# Engineering an antibody Fv against an SCP2 domain-containing protein

The target is an SCP2 domain-containing protein: MKLKTLVHSFMKRLTKSAHLLPLMGEEYFVISLQDETDSYSLLISKGEQIVVSGLVQQANVRIQGDNKSYYDLLLSLEALQKLSKQHQVVIEGSFADVLKAEMLIKLATKEQKGKVVQLAS

The starting Fv, numbered sequentially along each chain: VH: QVQLVQSGAEVKKPGASVKVSCKASGYTFTFHEMHWVRQAPGQGLEWMGRILVHDGRTKYAPRLQDRVTMTRDTSTSTVYMELSSLRSEDTAVYYCARFNAQGLNYWGQGTTVTVSS VL: DVVMTQSPLSLPVTLGQPASISCKSSQSLLLIEGLNLLNWFQQRPGQSPRRLIYWGSDRASGVPDRFSGSGSGTDFTLKISRVEAEDVGVYYCMQNEYFPYTFGQGTRLEIK

Backbone model:
Amino acid sequence: MKLKTLVHSFMKRLTKSAHLLPLMGEEYFVISLQDETDSYSLLISKGEQIVVSGLVQQANVRIQGDNKSYYDLLLSLEALQKLSKQHQVVIEGSFADVLKAEMLIKLATKEQKGKVVQLAS
Amino acid sequence: QVQLVQSGAEVKKPGASVKVSCKASGYTFTFHEMHWVRQAPGQGLEWMGRILVHDGRTKYAPRLQDRVTMTRDTSTSTVYMELSSLRSEDTAVYYCARFNAQGLNYWGQGTTVTVSS
Amino acid sequence: DVVMTQSPLSLPVTLGQPASISCKSSQSLLLIEGLNLLNWFQQRPGQSPRRLIYWGSDRASGVPDRFSGSGSGTDFTLKISRVEAEDVGVYYCMQNEYFPYTFGQGTRLEIK
């Protein structure tokens, strides 16, 4: 499954998750995603949730990984911090921003058909 | 209050070039793509190409690739489309349109380009 | 290039009656279940196009709920539940899955 498909599916789920809007600020929270062939910037605010092709100059969180890692991440099969600890992705960002990104990804994809991913306590 | 304001109408002779501008306001210019779409009189819409505003990379429709150039100036929040070697079939209204993964969500007012001998 | 075929090309409708416009793509536009890279635009006489529907079925902000998009893969439909006078114009589908992006021929909606 290409990164384009994973990103669009994630952003549609995020847009439909009205319960997450109170967690979004007035300014964009920016997550950039890069794999072997493609890159996308996710711009998330209370007013808008936007996907842009390529890497915008200023991102709160930058993730580099392969397509399999994004499949596992964006379908909530594996946690972002676990993928990083296993060296399957490289993450740049403040601790608070990385936690916020992980929370948005997990809460937007909490219900999935098939296997349920559980958080380590 | 997103606005895309295009330059005025142009009349050109065959073989000339035209450069149409599109000034953006009301949003963060570098966070979106800019696309160009044209419409010949009485005809449908034809996608011409797009520019990634944040880095300037372009993609053009193959039919126009050897004649079209898109550029941007981030200091003035303006995108330009230049079409060279004009022909009478290039007579059209030219639109800039802001794009993200949710499609072409805001359009300029259009710029009429007339090519006549 | 992906060919987008609309039908009908001309659609006379009585005020207050429903309207339905078909759009067929020569290639599947389905990314994943419930997500198609298919858009609908309205162009009123003398105006720029405006977005009505994106992702196959999602209504753009400010678009009345009498407009709805449905379909998946290669077959898509735009419906207007009750046509109003301001709905007169040309309607286009567009795909943004494959470069170059391509539009349908347009459907002219007119009041009988």

All structures and outcomes here come from computational prediction rather than measurement, and real binding may differ.

## 1. Light-chain Leu35Thr and Trp55Gln

Light-chain Leu35Thr with Trp55Gln is predicted to diminish binding relative to the starting Fv, our reference. Leu35 rests against target His8, Ser9 and Lys12, and Trp55 also lies against Lys12. The variant cannot be placed reliably on the target, but smaller, polar side chains probably cover this helix less well.

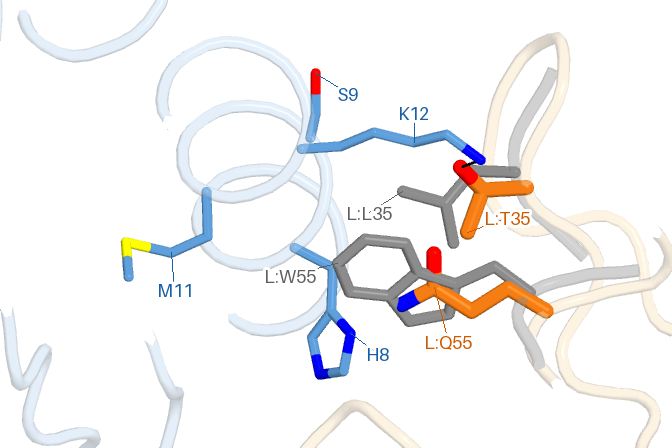
Light-chain Leu35Thr and Trp55Gln beside target His8, Ser9, Met11 and Lys12, with old side chains gray, new ones orange and target residues blue. Here and below, any dashes link polar atoms that lie close in one sampled model; the text counts only contacts that most of the models share.

## 2. Heavy-chain Phe99Glu

The heavy-chain swap Phe99Glu diminishes predicted binding. Phe99, in CDR-H3, has no persistent target contact, and the variant's placement is uncertain, so contacts do not explain the loss. The ring may help support the loop.

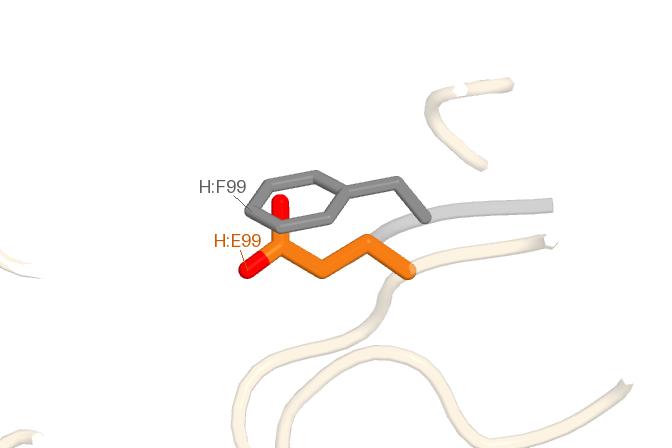
Heavy-chain Phe99Glu, with no target residue close enough to show.

## 3. Light-chain Leu31Asn and Leu35Ser

Together, light-chain Leu31Asn and Leu35Ser are predicted to diminish binding greatly. In the reference, these CDR-L1 leucines share target His8, with Leu31 also reaching Thr5 and Leu35 reaching Ser9 and Lys12. No dependable complex emerges for the variant. As in variant 1, losing nonpolar cover over the helix is a plausible cause.

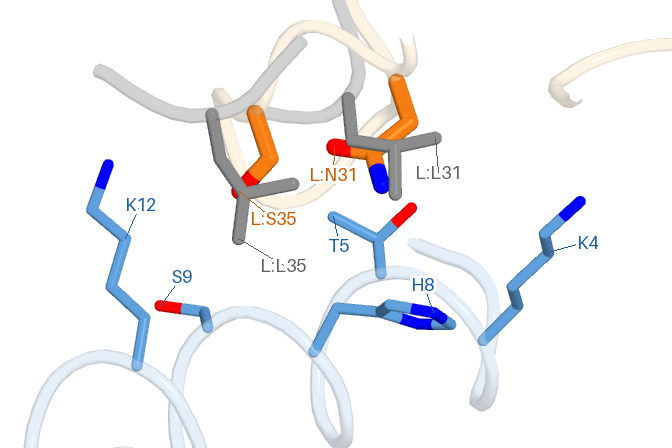
Light-chain Leu31Asn and Leu35Ser, overlaid on the reference pose, near target Lys4, Thr5, His8, Ser9 and Lys12.

## 4. Heavy-chain Arg57Leu

With heavy-chain Arg57Leu, predicted binding is essentially unchanged. Arg57, in CDR-H2, only grazes target Gly54, and leucine makes no lasting contact, suggesting a peripheral position. Heavy-chain His54 shifts its hydrogen bond from the backbone of target Ser53 to that of Leu55, and light-chain Ile32 loses target Ser9. The swap is not kept.

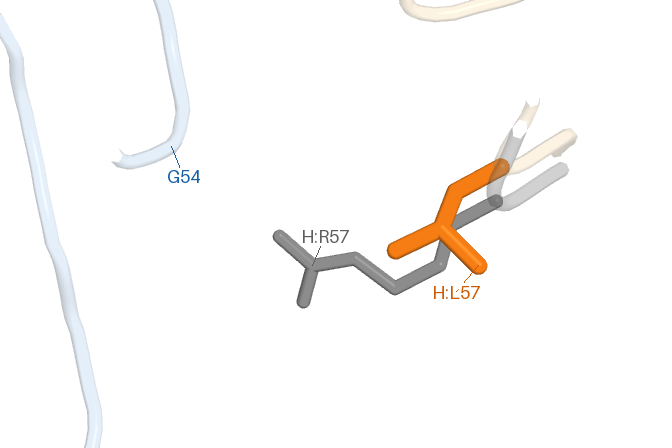
Heavy-chain Arg57Leu near target Gly54.

## 5. Heavy-chain His54Glu and light-chain Leu31Phe

Combining heavy-chain His54Glu with light-chain Leu31Phe is expected to diminish binding sharply. His54 hydrogen-bonds to the backbone of target Ser53 and lies against Gly54 and Val56, while Leu31 meets the target helix. Added charge or added bulk could be responsible, but the new contacts are unresolved and this variant cannot separate the two.

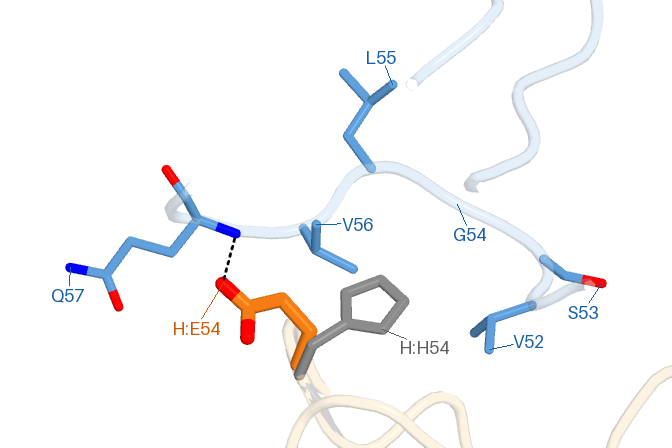
Heavy-chain His54Glu beside the target stretch from Val52 to Gln57.

## 6. Heavy-chain Phe31Val

Heavy-chain Phe31Val is predicted to diminish binding. The CDR-H1 phenylalanine sits against target Tyr28 and Leu43, a hydrophobic patch suited to an aromatic ring. The variant's position is uncertain, but valine, though nonpolar, is probably too short to span the patch.

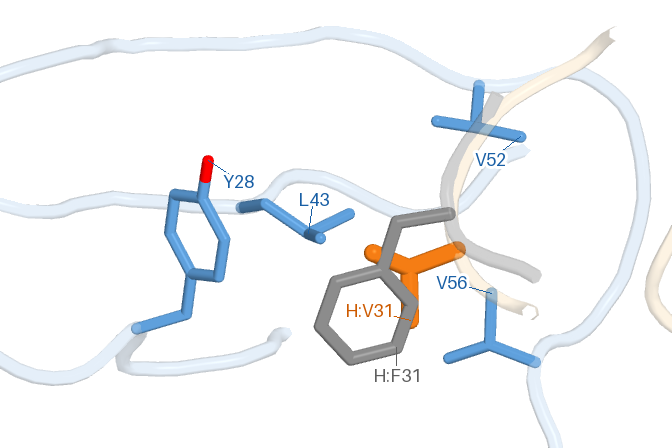
Heavy-chain Phe31Val with target Tyr28, Leu43, Val52 and Val56.

## 7. Light-chain Gly34Tyr and Leu37Thr

When light-chain Gly34Tyr accompanies Leu37Thr, predicted binding diminishes greatly. The Gly34 backbone hydrogen-bonds to target Lys12, whereas Leu37 only brushes target Lys4 and His8. Glycine allows backbone shapes that tyrosine disfavors, so the loop may distort, although without a reliable complex or separate swaps the cause remains open.

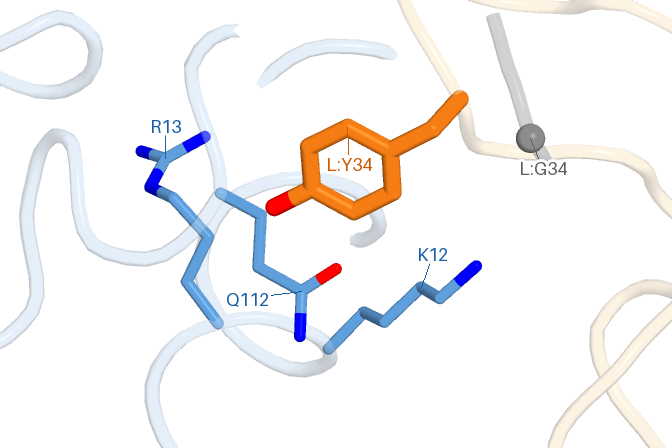
Light-chain Gly34Tyr near target Lys12, Arg13 and Gln112.

## 8. Light-chain Leu31Phe

On its own, light-chain Leu31Phe is predicted to diminish binding severely. Leucine fits against target Thr5 and His8, while the phenylalanine variant finds no convincing placement. Both side chains are hydrophobic, so size and shape seem to matter here. This swap could account for variant 5, leaving the effect of heavy-chain His54Glu unknown.

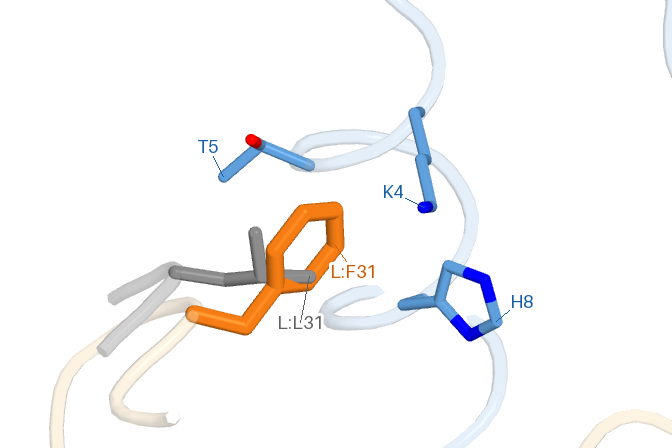
Light-chain Leu31Phe beside target Lys4, Thr5 and His8.

## 9. Light-chain Asp58Trp and Glu97Asp

The light-chain pair Asp58Trp and Glu97Asp greatly diminishes expected binding. Asp58 in CDR-L2 forms salt bridges with target Lys12 and Lys16. Glu97 in CDR-L3 holds target Lys4 through a salt bridge and a backbone hydrogen bond. The new arrangement is unclear, but removing one negative charge and shortening the reach of another probably suits this lysine-rich helix poorly.

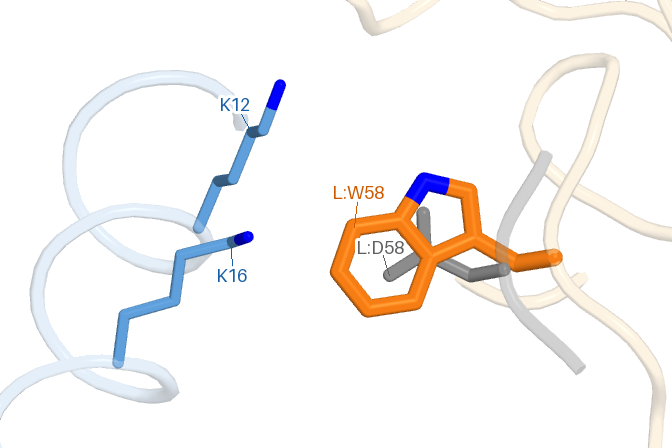
Light-chain Asp58Trp with target Lys12 and Lys16.

## 10. Heavy-chain Phe31His and Arg98Ser

Heavy-chain Phe31His plus Arg98Ser is predicted to diminish binding. Phe31 covers target Tyr28 and Leu43, and Arg98 in CDR-H3 forms a salt bridge with target Glu48. Histidine is more polar than phenylalanine, and serine lacks arginine's charge and length. Either change could matter, and the variant's contacts cannot be assigned.

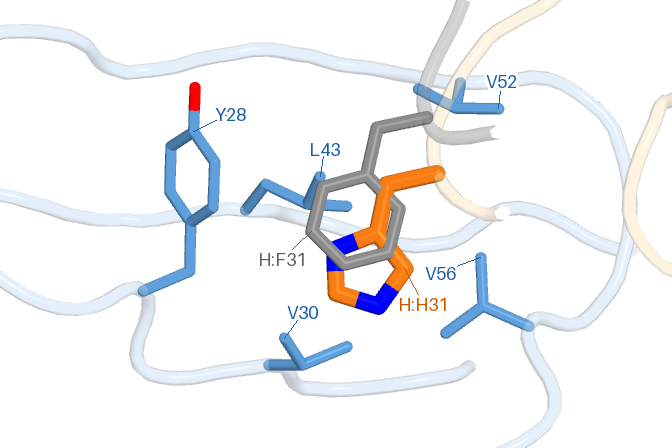
Heavy-chain Phe31His among target Tyr28, Val30, Leu43, Val52 and Val56.

## 11. Heavy-chain His54Phe and light-chain Glu33Trp

Pairing heavy-chain His54Phe with light-chain Glu33Trp diminishes modelled binding steeply. Phenylalanine keeps a ring but cannot reproduce histidine's hydrogen bond to the target Ser53 backbone. Glu33 has no stable target contact, though tryptophan there might disturb CDR-L1. The complex is too uncertain to distinguish these explanations.

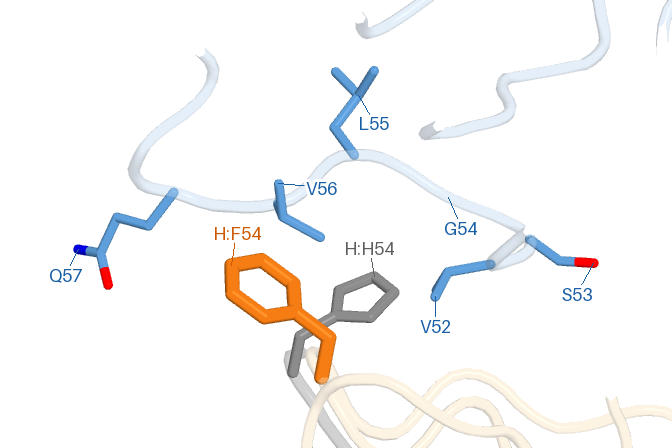
Heavy-chain His54Phe alongside target residues Val52 through Gln57.

## 12. Heavy-chain Leu52Val and Arg57His

Heavy-chain Leu52Val with Arg57His is predicted to boost binding. Leu52 leans on target Ser53, whereas the shorter valine only skims target Val52 and Ser53. His57 gives up arginine's faint contact with target Gly54. Heavy-chain Glu33 also loses its hydrogen bond to target Ser53, and heavy-chain Asn100 loosens against target Ile50. These losses do not explain the gain, and neither swap can be credited alone. Both carry forward in the new reference.

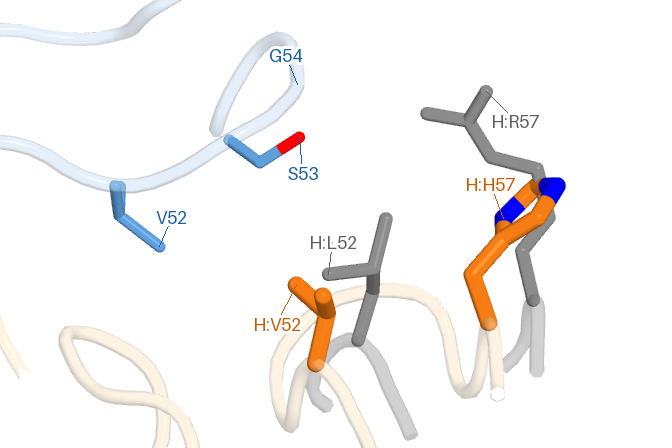
Heavy-chain Leu52Val and Arg57His near target Val52, Ser53 and Gly54.

## 13. Heavy-chain His54Ser

Made in the new reference, heavy-chain His54Ser diminishes predicted binding. Serine merely brushes target Leu55 and Gln57, forfeiting the hydrogen bond to Ser53 and the packing against Gly54 and Val56. Heavy-chain Phe31, Asn100 and Ala101 gain contacts with target Val56, Ile50 and His8, respectively, but these apparently cannot replace a ring that both packs and hydrogen-bonds.

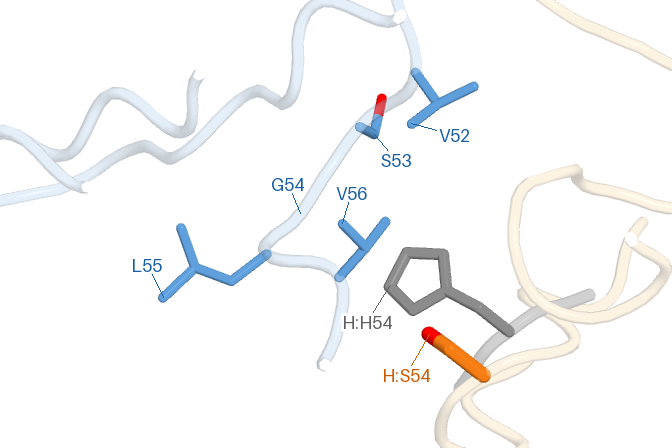
Heavy-chain His54Ser beside target residues Val52 through Val56.

## 14. Heavy-chain Asn100Phe and light-chain Gly34Trp

Heavy-chain Asn100Phe and light-chain Gly34Trp are together expected to diminish binding greatly. Asn100 lightly touches target Ile50 and Val51, and the Gly34 backbone bonds to target Lys12. No trustworthy placement results, perhaps because the large rings crowd the interface. As in variant 7, an aromatic replaces Gly34, but neither variant isolates that change.

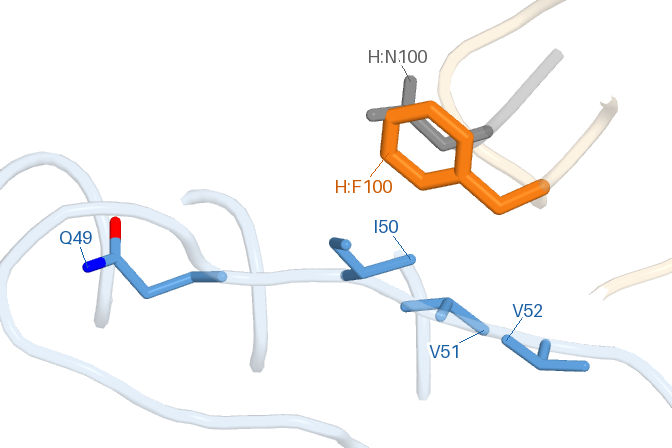
Heavy-chain Asn100Phe with target Gln49, Ile50, Val51 and Val52.

## 15. Heavy-chain Ala101Gly

Heavy-chain Ala101Gly is predicted to boost binding greatly. Alanine rests against target Val51, while glycine instead makes a backbone hydrogen bond to target His8. Neighboring heavy-chain Asn100 gains a hydrogen bond to target Glu48 and a backbone-to-backbone bond with Val51, and heavy-chain His54 adds packing against target Leu55. Removing the methyl group probably lets CDR-H3 settle against the target strand. This variant becomes the reference.

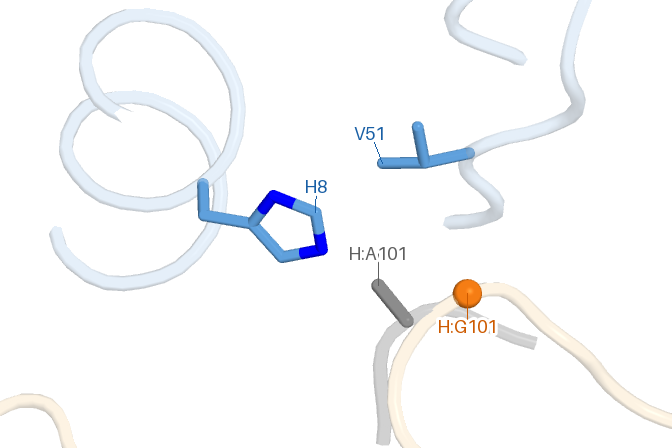
Heavy-chain Ala101Gly near target His8 and Val51.

## 16. Heavy-chain Arg98Leu

With heavy-chain Arg98Leu, predicted binding diminishes sharply. Uncharged leucine loses the salt bridge to target Glu48 and makes no lasting contact of its own. Heavy-chain Asn100 and Asn105 also lose their hydrogen bonds to Glu48, suggesting that arginine organizes a polar network. Light-chain Leu35 regains target Ser9, apparently too little to compensate.

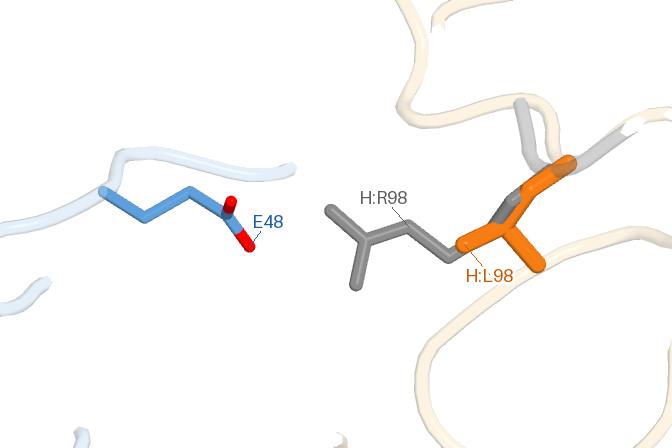
Heavy-chain Arg98Leu with target Glu48.

## 17. Heavy-chain Asp55Asn and light-chain Leu30Met

Heavy-chain Asp55Asn with light-chain Leu30Met leaves predicted binding about the same. Neither original residue engages the target consistently. Asn55 just grazes target Ser53 and Gly54, Met30 makes no stable contact, and light-chain Leu35 picks up target Ser9. These conservative swaps seem tolerated, but are not kept.

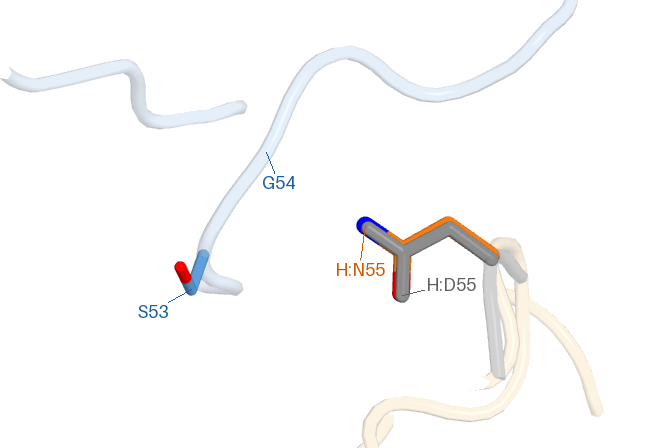
Heavy-chain Asp55Asn near target Ser53 and Gly54.

## What the target wants from a binder

The best design is variant 15, whose heavy-chain swaps Leu52Val, Arg57His and Ala101Gly are together predicted to boost binding greatly over the starting Fv.

Its sequence is: VH: QVQLVQSGAEVKKPGASVKVSCKASGYTFTFHEMHWVRQAPGQGLEWMGRIVVHDGHTKYAPRLQDRVTMTRDTSTSTVYMELSSLRSEDTAVYYCARFNGQGLNYWGQGTTVTVSS VL: DVVMTQSPLSLPVTLGQPASISCKSSQSLLLIEGLNLLNWFQQRPGQSPRRLIYWGSDRASGVPDRFSGSGSGTDFTLKISRVEAEDVGVYYCMQNEYFPYTFGQGTRLEIK

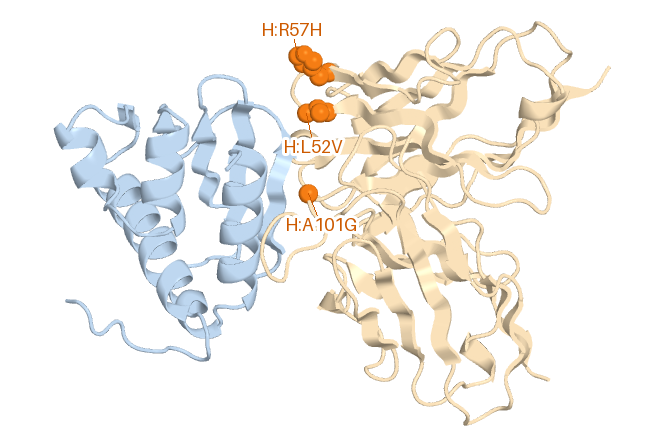
The final complex, with the target pale blue, the Fv pale orange and the residues changed by heavy-chain Leu52Val, Arg57His and Ala101Gly as orange spheres.

Along the target helix, the predictions favor aliphatic packing from light-chain Leu31, Ile32 and Leu35, with Trp55 against target Lys12. They also favor keeping light-chain Gly34 for its backbone bond, and the acidic light-chain Asp58 and Glu97 facing the target's lysines. Most of this evidence comes from paired swaps, and Ile32 is untested.

On the target's strands and adjoining loops, they favor a hydrophobic ring at heavy-chain Phe31, a hydrogen-bonding ring at heavy-chain His54, and a positive heavy-chain Arg98 opposite target Glu48. The polar heavy-chain Asn100 and Asn105 share that glutamate, while heavy-chain Gly101 appears to let the loop backbone bond directly to the target.

The changes to avoid are those that shrink these anchors, remove complementary charges, make the helix-facing leucines polar or put bulky aromatics into CDR-L1. Heavy-chain Phe99 is also worth keeping, since even a residue without lasting target contact can matter to predicted binding.